# Nanobody mutants against a Pelagibacterium putative endonuclease

W74 is the only tryptophan in this site on a putative endonuclease from Pelagibacterium. Besides this loop residue, the target presents Y6 and Y54 to H58 on strands, E85 and Q86 on a helix, and E59, N87, P88 and L93 in loops.

Target sequence: MGAQRYYYVYILASGIGGTLYVGVTNDLFRRIGEHRDKAVAGFTRAYDVERLVYYETHESIDGAIEREKRLKRWRRGWKVQLIEEQNPNWVDLFAGLRP

Starting nanobody: AVQLQASGGGFVQPGGSLRLSCAASGFSVSLFAMGWFRQAPGKEREFVSYITGALGRTYYADSVKGRFTISRDNSKNTVYLQMNSLRAEDTATYYCAKSYAFTPGNPEGGVTYWGQGTQVTVSS

In silico complex, binder last:
Amino acid sequence: MGAQRYYYVYILASGIGGTLYVGVTNDLFRRIGEHRDKAVAGFTRAYDVERLVYYETHESIDGAIEREKRLKRWRRGWKVQLIEEQNPNWVDLFAGLRP
Amino acid sequence: AVQLQASGGGFVQPGGSLRLSCAASGFSVSLFAMGWFRQAPGKEREFVSYITGALGRTYYADSVKGRFTISRDNSKNTVYLQMNSLRAEDTATYYCAKSYAFTPGNPEGGVTYWGQGTQVTVSS
């Protein structure tokens, strides 16, 4: 009888129409915070890929990993469609993650 | 364990209203996409309405737009379907569903759990 664990498949963007990054984590707030910290600290990397534009919750680690792998292989247009169906204005979802 | 309990169905005259409730346990409705589907006798199950977890964005089948409203109450861990201006063709068993994502072309594709149905009958 353990606590239910959650896993998150997410997409970051450098802005509307920008570079996309797909990831998976068991701690969405911390992981997105790490991406933002790297963007502030770095000099030449794509540090503008920090806007959280999409995430989905999974109860199975295997399901989350498989979903992440599929999303990484999707054409850009399909990822954009997924984002815009749920978040048509590409709102940064990070602020909503705070406790 | 995940449970979805749908209720609020019943008999109603055309033009009437009903509110369906889907009480969830074992997970938080705010973390997942939640939807309503329906199946009439002799027909395939069809999408009715959906609410996303992240922004609470709502979607409706064309046949119910303007008449039905999906909502959720996170404090009661419950999703609702307010059905107004009911018609005979709305008669069906209504099912609540939990999903990891809404996919407009395939609304059932992300469903991980189906609730028990509740019957809605619209007749004069």

Every structure and outcome here is computed, with nothing measured in a laboratory. Numbering is sequential along each chain, and residues below belong to the nanobody unless marked as the target's.

The starting design is the first lead. Its CDR1 loop lies against target Y6, T57 and E59, CDR2 meets target Y55, L93 and the stretch from E85 to P88, and CDR3 reaches target H58, E59, R67 and E85.

## 1. G26I/L55Q/K98A

G26I/L55Q/K98A ranks far worse than the starting design, which remains the current lead. In the lead, G26 in CDR1 grazes target Y6 and E59, L55 in CDR2 rests against target N87 and L93, and K98 in CDR3 forms a salt bridge with target E59. The mutant cannot be placed reliably, so its contacts are unknown. Losing both a hydrophobic contact and a charge pair is a plausible cause.

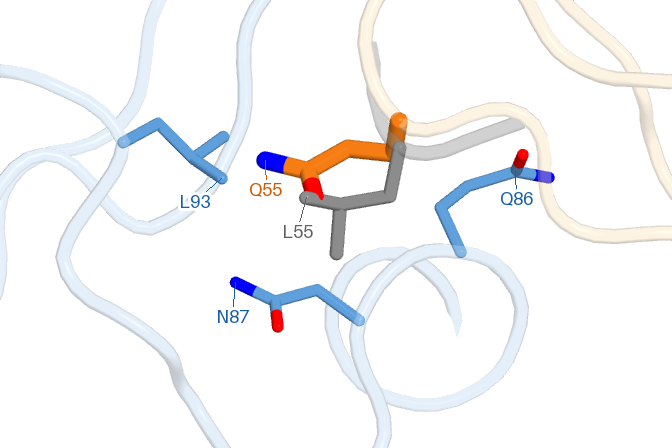
L55Q laid onto the earlier design's pose, with the old side chain in gray, the new one in orange and target Q86, N87 and L93 in blue. Dashes in these pictures mark polar contacts in a single prediction; the description keeps to bonds found in a majority of the models.

## 2. G53Q/R57V

G53Q/R57V is predicted to bind far better and becomes the current lead. Both mutations lie in CDR2. Glycine 53 has no stable partner, whereas glutamine reaches the backbone of target Y55 with a hydrogen bond. R57 lies against target Q86 and P88, which the smaller valine only skims. The new bond may explain the gain, although removing a long, charged side chain could also help.

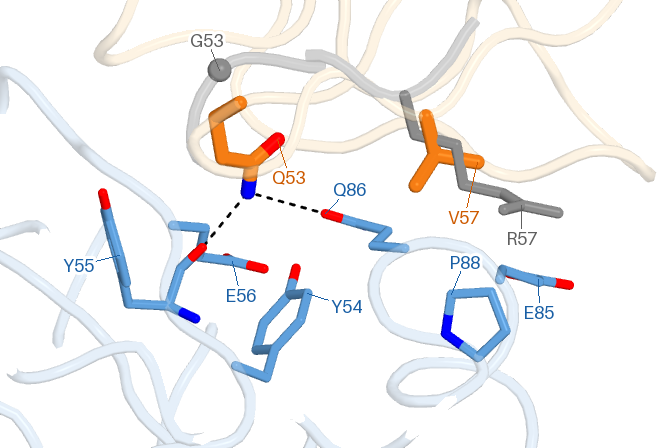
G53Q and R57V with target Y54, Y55, E56, E85, Q86 and P88.

## 3. A54I/P104S

The modelled interface improves with A54I/P104S, and both mutations are carried forward. Position 54 in CDR2 still meets target Y55, but isoleucine offers the ring more nonpolar surface. In CDR3, proline only leans on target E85, while serine hydrogen-bonds to it through both backbone and side chain. Proline lacks serine's backbone NH and hydroxyl, so either mutation could contribute.

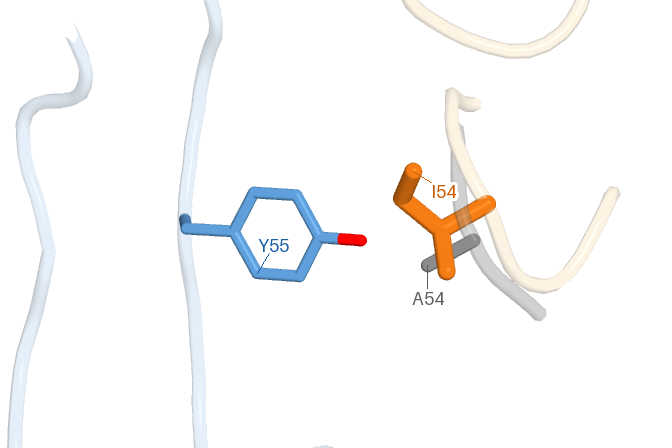
A54I beside target Y55.

## 4. L31N/L55V

L31N/L55V ranks far below the current lead and is dropped. Position 31 in CDR1 keeps its backbone hydrogen bond to target T57, but asparagine settles against that threonine instead of target Y6. Valine at 55, a carbon shorter than leucine, loses target N87 and L93. A new contact between V57 and target Q86 apparently cannot compensate.

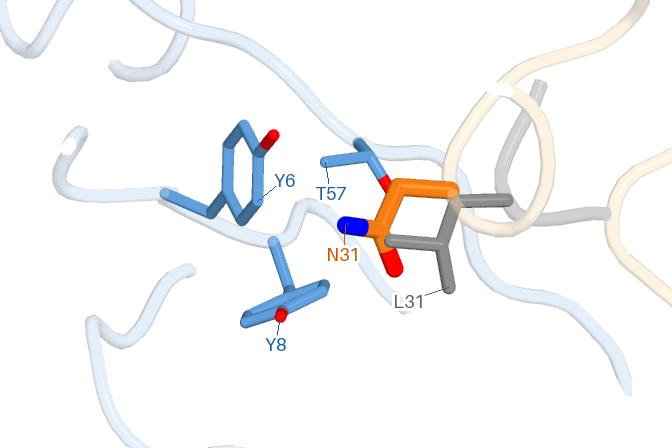
L31N with target Y6, Y8 and T57.

## 5. T52I/F102I

With T52I/F102I, the modelled interface deteriorates sharply, so the current lead stands. Position 52 in CDR2 still touches target Q86, and position 102 in CDR3 keeps its backbone hydrogen bond to it. The losses lie elsewhere: L55 leaves target N87, and Y59 loses its hold on target E85. One or both isoleucines may displace neighbouring parts of CDR2.

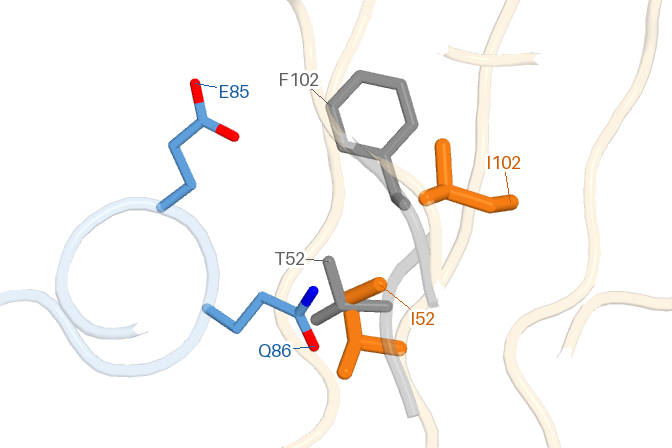
T52I and F102I with target E85 and Q86.

## 6. F32Y/L55G/A101Q

F32Y/L55G/A101Q is predicted to bind far worse and is not kept. In the current lead, F32 in CDR1 sits against target Y6, T57 and E59, while A101 in CDR3 brushes target Y54, E56 and R67. No dependable binding geometry emerges for the mutant. Glycine removes the side chain that meets target N87 and L93, a likely cost, but the larger residues at 32 and 101 may also matter.

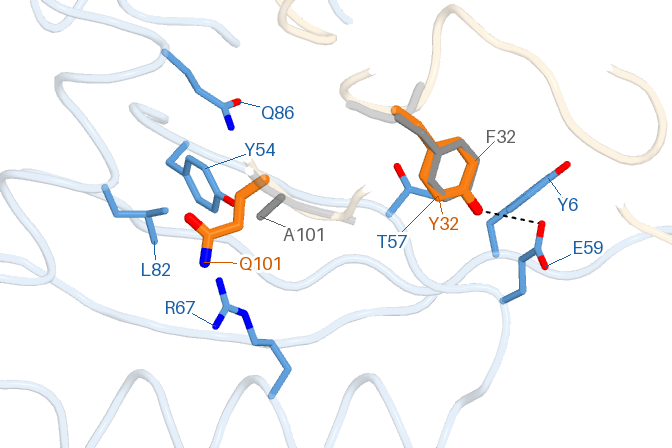
F32Y and A101Q among target Y6, Y54, T57, E59 and R67.

## 7. G26V/S99A/T103R

G26V/S99A/T103R ranks better and takes over as the current lead. T103 in CDR3 only grazes target L82 and E85, whereas arginine lies against target W74. Its long side chain and flat, positive tip suit an aromatic ring, making this the likeliest source of the gain, though it is not tested alone. Position 26 still just brushes target Y6, and position 99 has no lasting contact before or after.

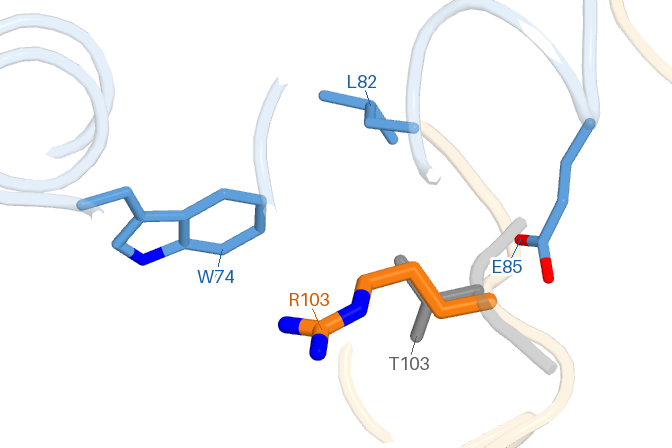
T103R with target W74, L82 and E85.

## 8. Q53I/L55I

Q53I/L55I makes the modelled interface deteriorate greatly, and neither mutation is retained. I53 touches target Y55, but its side chain cannot make glutamine's hydrogen bond. I55 loses target N87 and L93 despite matching leucine in size, which suggests that side-chain shape matters here. I54 also shifts from target Y55 to L93, and F102 loses its backbone bond to target Q86.

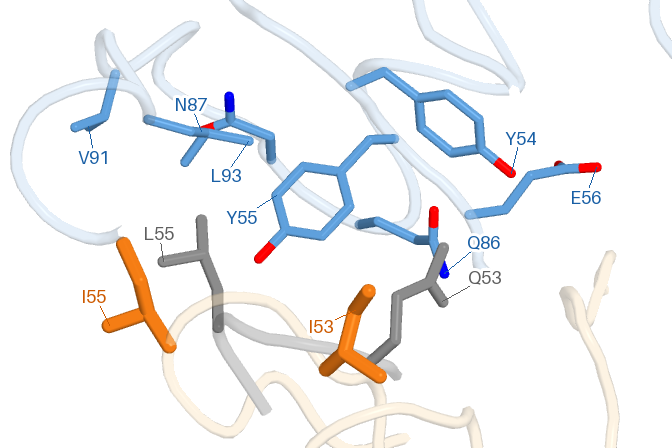
Q53I and L55I with target Y55, Q86, N87 and L93.

## 9. F32Y/Y100I

F32Y/Y100I ranks about level with the current lead, which stays in place. Tyrosine at 32 adds a hydroxyl and hydrogen-bonds to target E59, but gives up target Y6. In CDR3, isoleucine at 100 keeps target H58 and exchanges target R67 for E56, while R103 gains a salt bridge with target E85. These gains and losses may cancel.

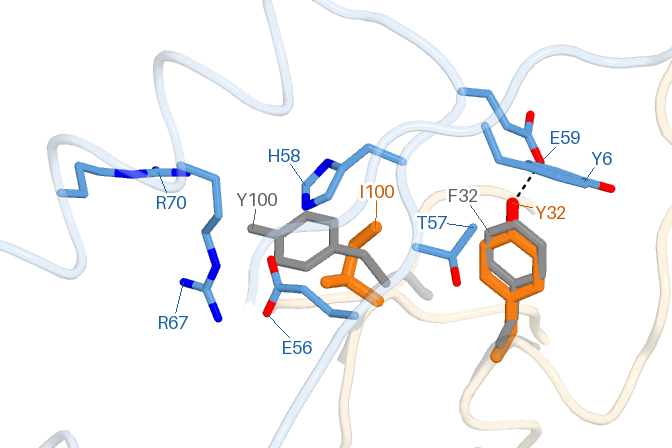
F32Y and Y100I with target Y6, E56, H58, E59 and R67.

## 10. Q53K/I54A

Predicted binding is far worse for Q53K/I54A, which is set aside. Lysine preserves the hydrogen bond to the backbone of target Y55 and lies along target Y55 and E56, while alanine at 54 scarcely reaches the tyrosine. Reduced nonpolar contact may contribute, as may the added charge, but the contacts do not fully explain so large a drop.

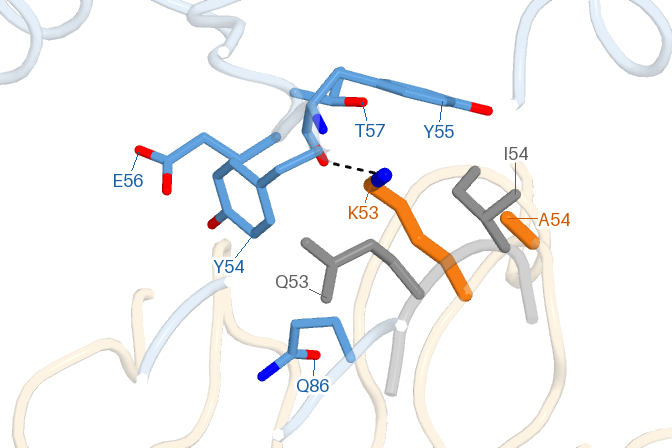
Q53K and I54A with target Y54, Y55 and E56.

## 11. F32V/Y59N

F32V/Y59N ranks far worse, leaving the current lead unchanged. Valine at 32 retains target T57 but loses target Y6 and E59. In CDR2, Y59 rests on target E85 and hydrogen-bonds to its backbone, and the shorter asparagine does neither. V57 also leaves target P88, and S104 loses its backbone bond to target E85. Both aromatic residues seem to supply reach that their replacements lack.

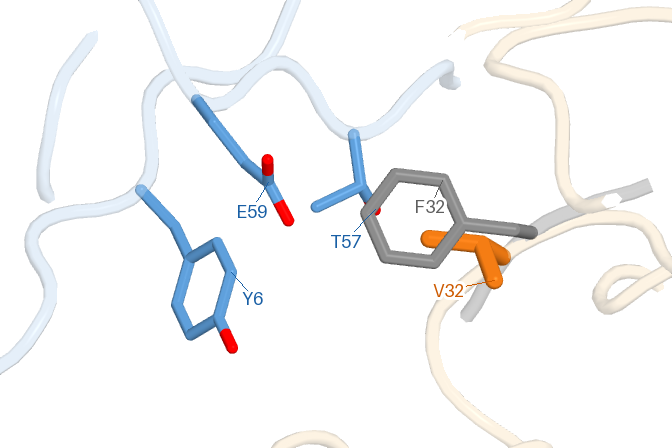
F32V with target Y6, T57 and E59.

## 12. V26G/L55V

The modelled interface deteriorates severely with V26G/L55V, and the mutant is dropped. Glycine at 26 gives up only a glancing touch on target Y6, while valine at 55 again loses target N87 and L93. I54 moves from target Y55 to Q86 and L93. Because position 26 makes so little contact, the loss of L55 is the likelier cause.

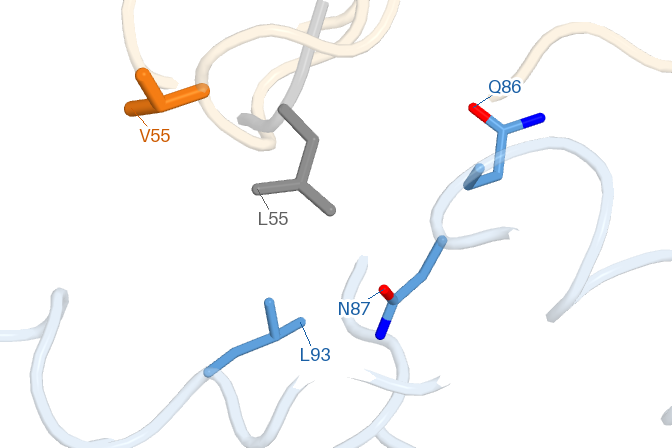
L55V with target Q86, N87 and L93.

## 13. S28T/L31N/Q53W

S28T/L31N/Q53W is predicted to bind far worse, so the current lead holds. In CDR1, T28 gains a faint contact with target Y6, which N31 again abandons. Tryptophan at 53 spreads across target Y54, Y55, E56 and Q86 but lacks glutamine's bond to the strand backbone. Broader coverage apparently does not make up for what is lost at 31 and 53.

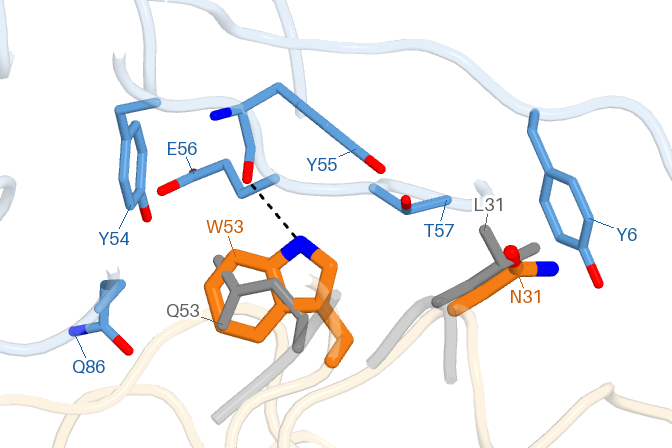
L31N and Q53W with target Y6, Y54, Y55, E56, T57 and Q86.

## 14. F32W/Y59Q/Y100H

F32W/Y59Q/Y100H ranks far worse and is not carried forward. Tryptophan at 32 keeps phenylalanine's partners and adds target H58. Histidine at 100 trades target R67 for E56 and hydrogen-bonds to the backbone of target T57. Glutamine at 59, however, loses target E85. That loss echoes mutant 11 and may outweigh the additions, although the other mutations could carry costs of their own.

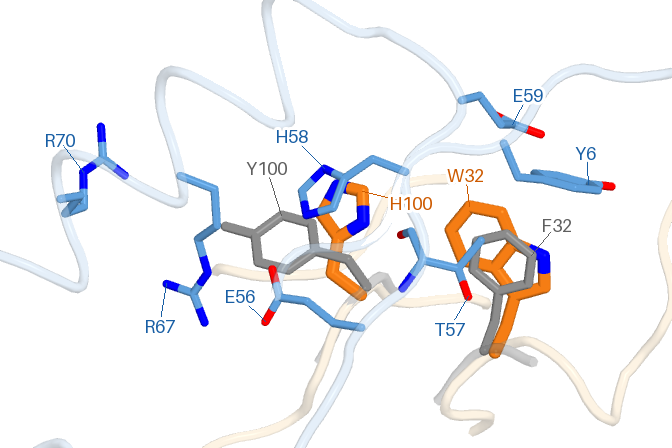
F32W and Y100H with target Y6, E56, T57, H58, E59 and R67.

## 15. L31G/L55G

For L31G/L55G, predicted binding is far worse, and both leucines stay. G31 keeps the backbone hydrogen bond to target T57, which needs no side chain, but loses target Y6. G55 no longer holds target N87 or L93. Although I54 picks up target L93, V57 leaves target P88 and F102 loses its bond to target Q86. Glycine's flexibility may compound the loss of nonpolar surface.

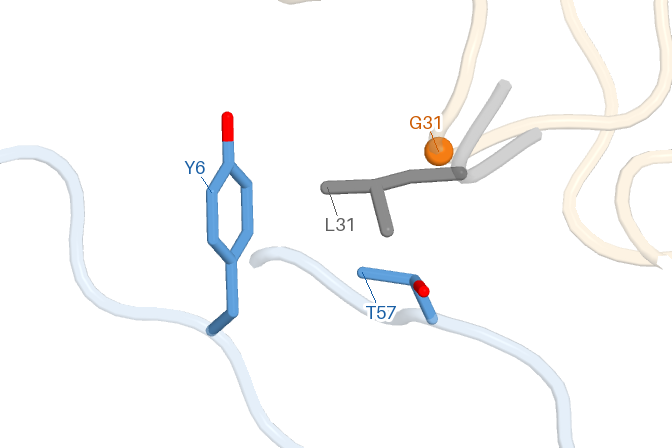
L31G with target Y6 and T57.

## 16. Y59K/A101N

Y59K/A101N ranks worse than the current lead and is set aside. Lysine at 59 fails to keep tyrosine's contacts with target E85, while asparagine at 101 turns a light touch on target Y54 into a hydrogen bond. F102 loses its bond to target Q86. The drop is smaller than with the other Y59 mutants, perhaps because N101 partly compensates.

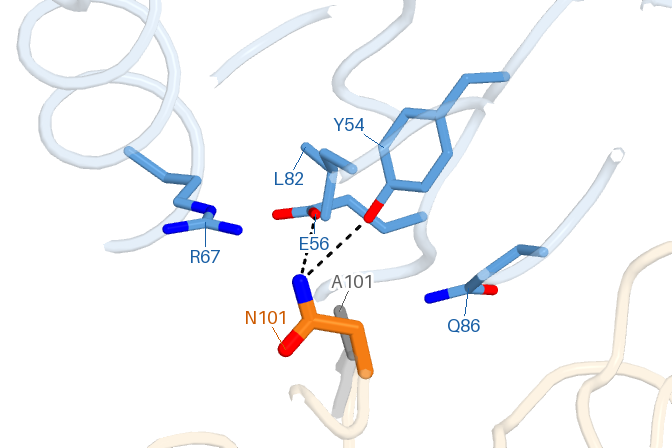
A101N with target Y54, E56, R67, L82 and Q86.

## 17. I54L/L55N

With I54L/L55N, the modelled interface deteriorates, and the current lead is retained. Leucine at 54 keeps target Y55 and adds target Y54 and Q86, with a backbone hydrogen bond to the latter. N55 bonds to the backbone of target Q86 but leaves target N87 and L93, and Q53 replaces F102 as a hydrogen-bond partner of target Q86. These polar contacts may soften the loss of L55 without making up for it.

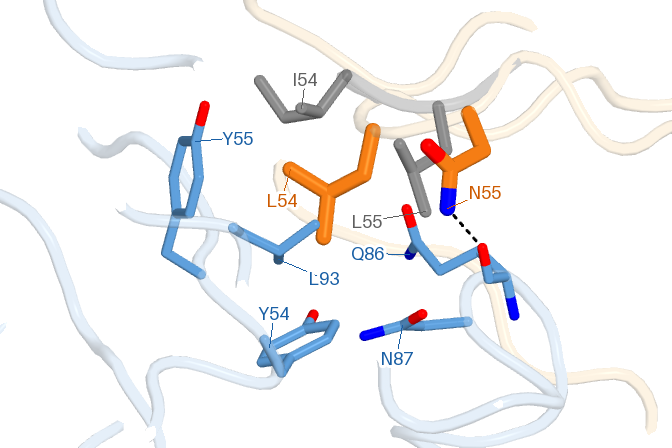
I54L and L55N with target Y54, Y55, Q86, N87 and L93.

## The best design and what the target favors

Mutant 7 is the best design overall. It carries G26V/G53Q/A54I/R57V/S99A/T103R/P104S, ranks far better than the starting design, and has a confidently predicted interface.

Final sequence: AVQLQASGGGFVQPGGSLRLSCAASVFSVSLFAMGWFRQAPGKEREFVSYITQILGVTYYADSVKGRFTISRDNSKNTVYLQMNSLRAEDTATYYCAKAYAFRSGNPEGGVTYWGQGTQVTVSS

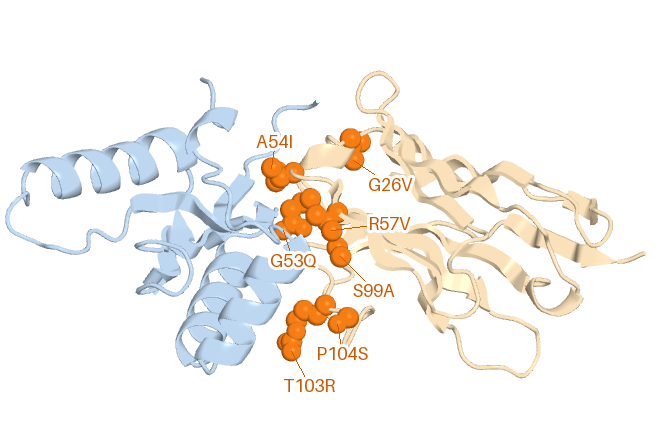
The final complex, with the target in pale blue, the nanobody in pale orange and side chains that differ from the start as orange spheres.

The predictions most consistently favor leucine at 55, against target N87 and L93, and tyrosine at 59, against target E85. Every mutant replacing either ranks lower, though always alongside other mutations. Elsewhere in CDR2, they favor glutamine at 53 to bond with the backbone of target Y55 and isoleucine at 54 to lie against that residue, together with T52 and V57.

In CDR1, the preferred designs place leucine at 31 against target Y6 and an aromatic ring at 32 near target T57 and E59. In CDR3, they pair K98 with target E59, lay R103 against target W74 and offer target E85 hydrogen bonds from S104. Tyrosine at 32 and isoleucine at 100 appear tolerated together.

The predictions disfavor shortened, beta-branched or polar residues at 55, nonaromatic polar residues at 59, and combinations that remove L31 or Q53 or put isoleucine at both 52 and 102. Extra contacts elsewhere do not restore predicted binding when the side chains serving target L93 and E85 are lost.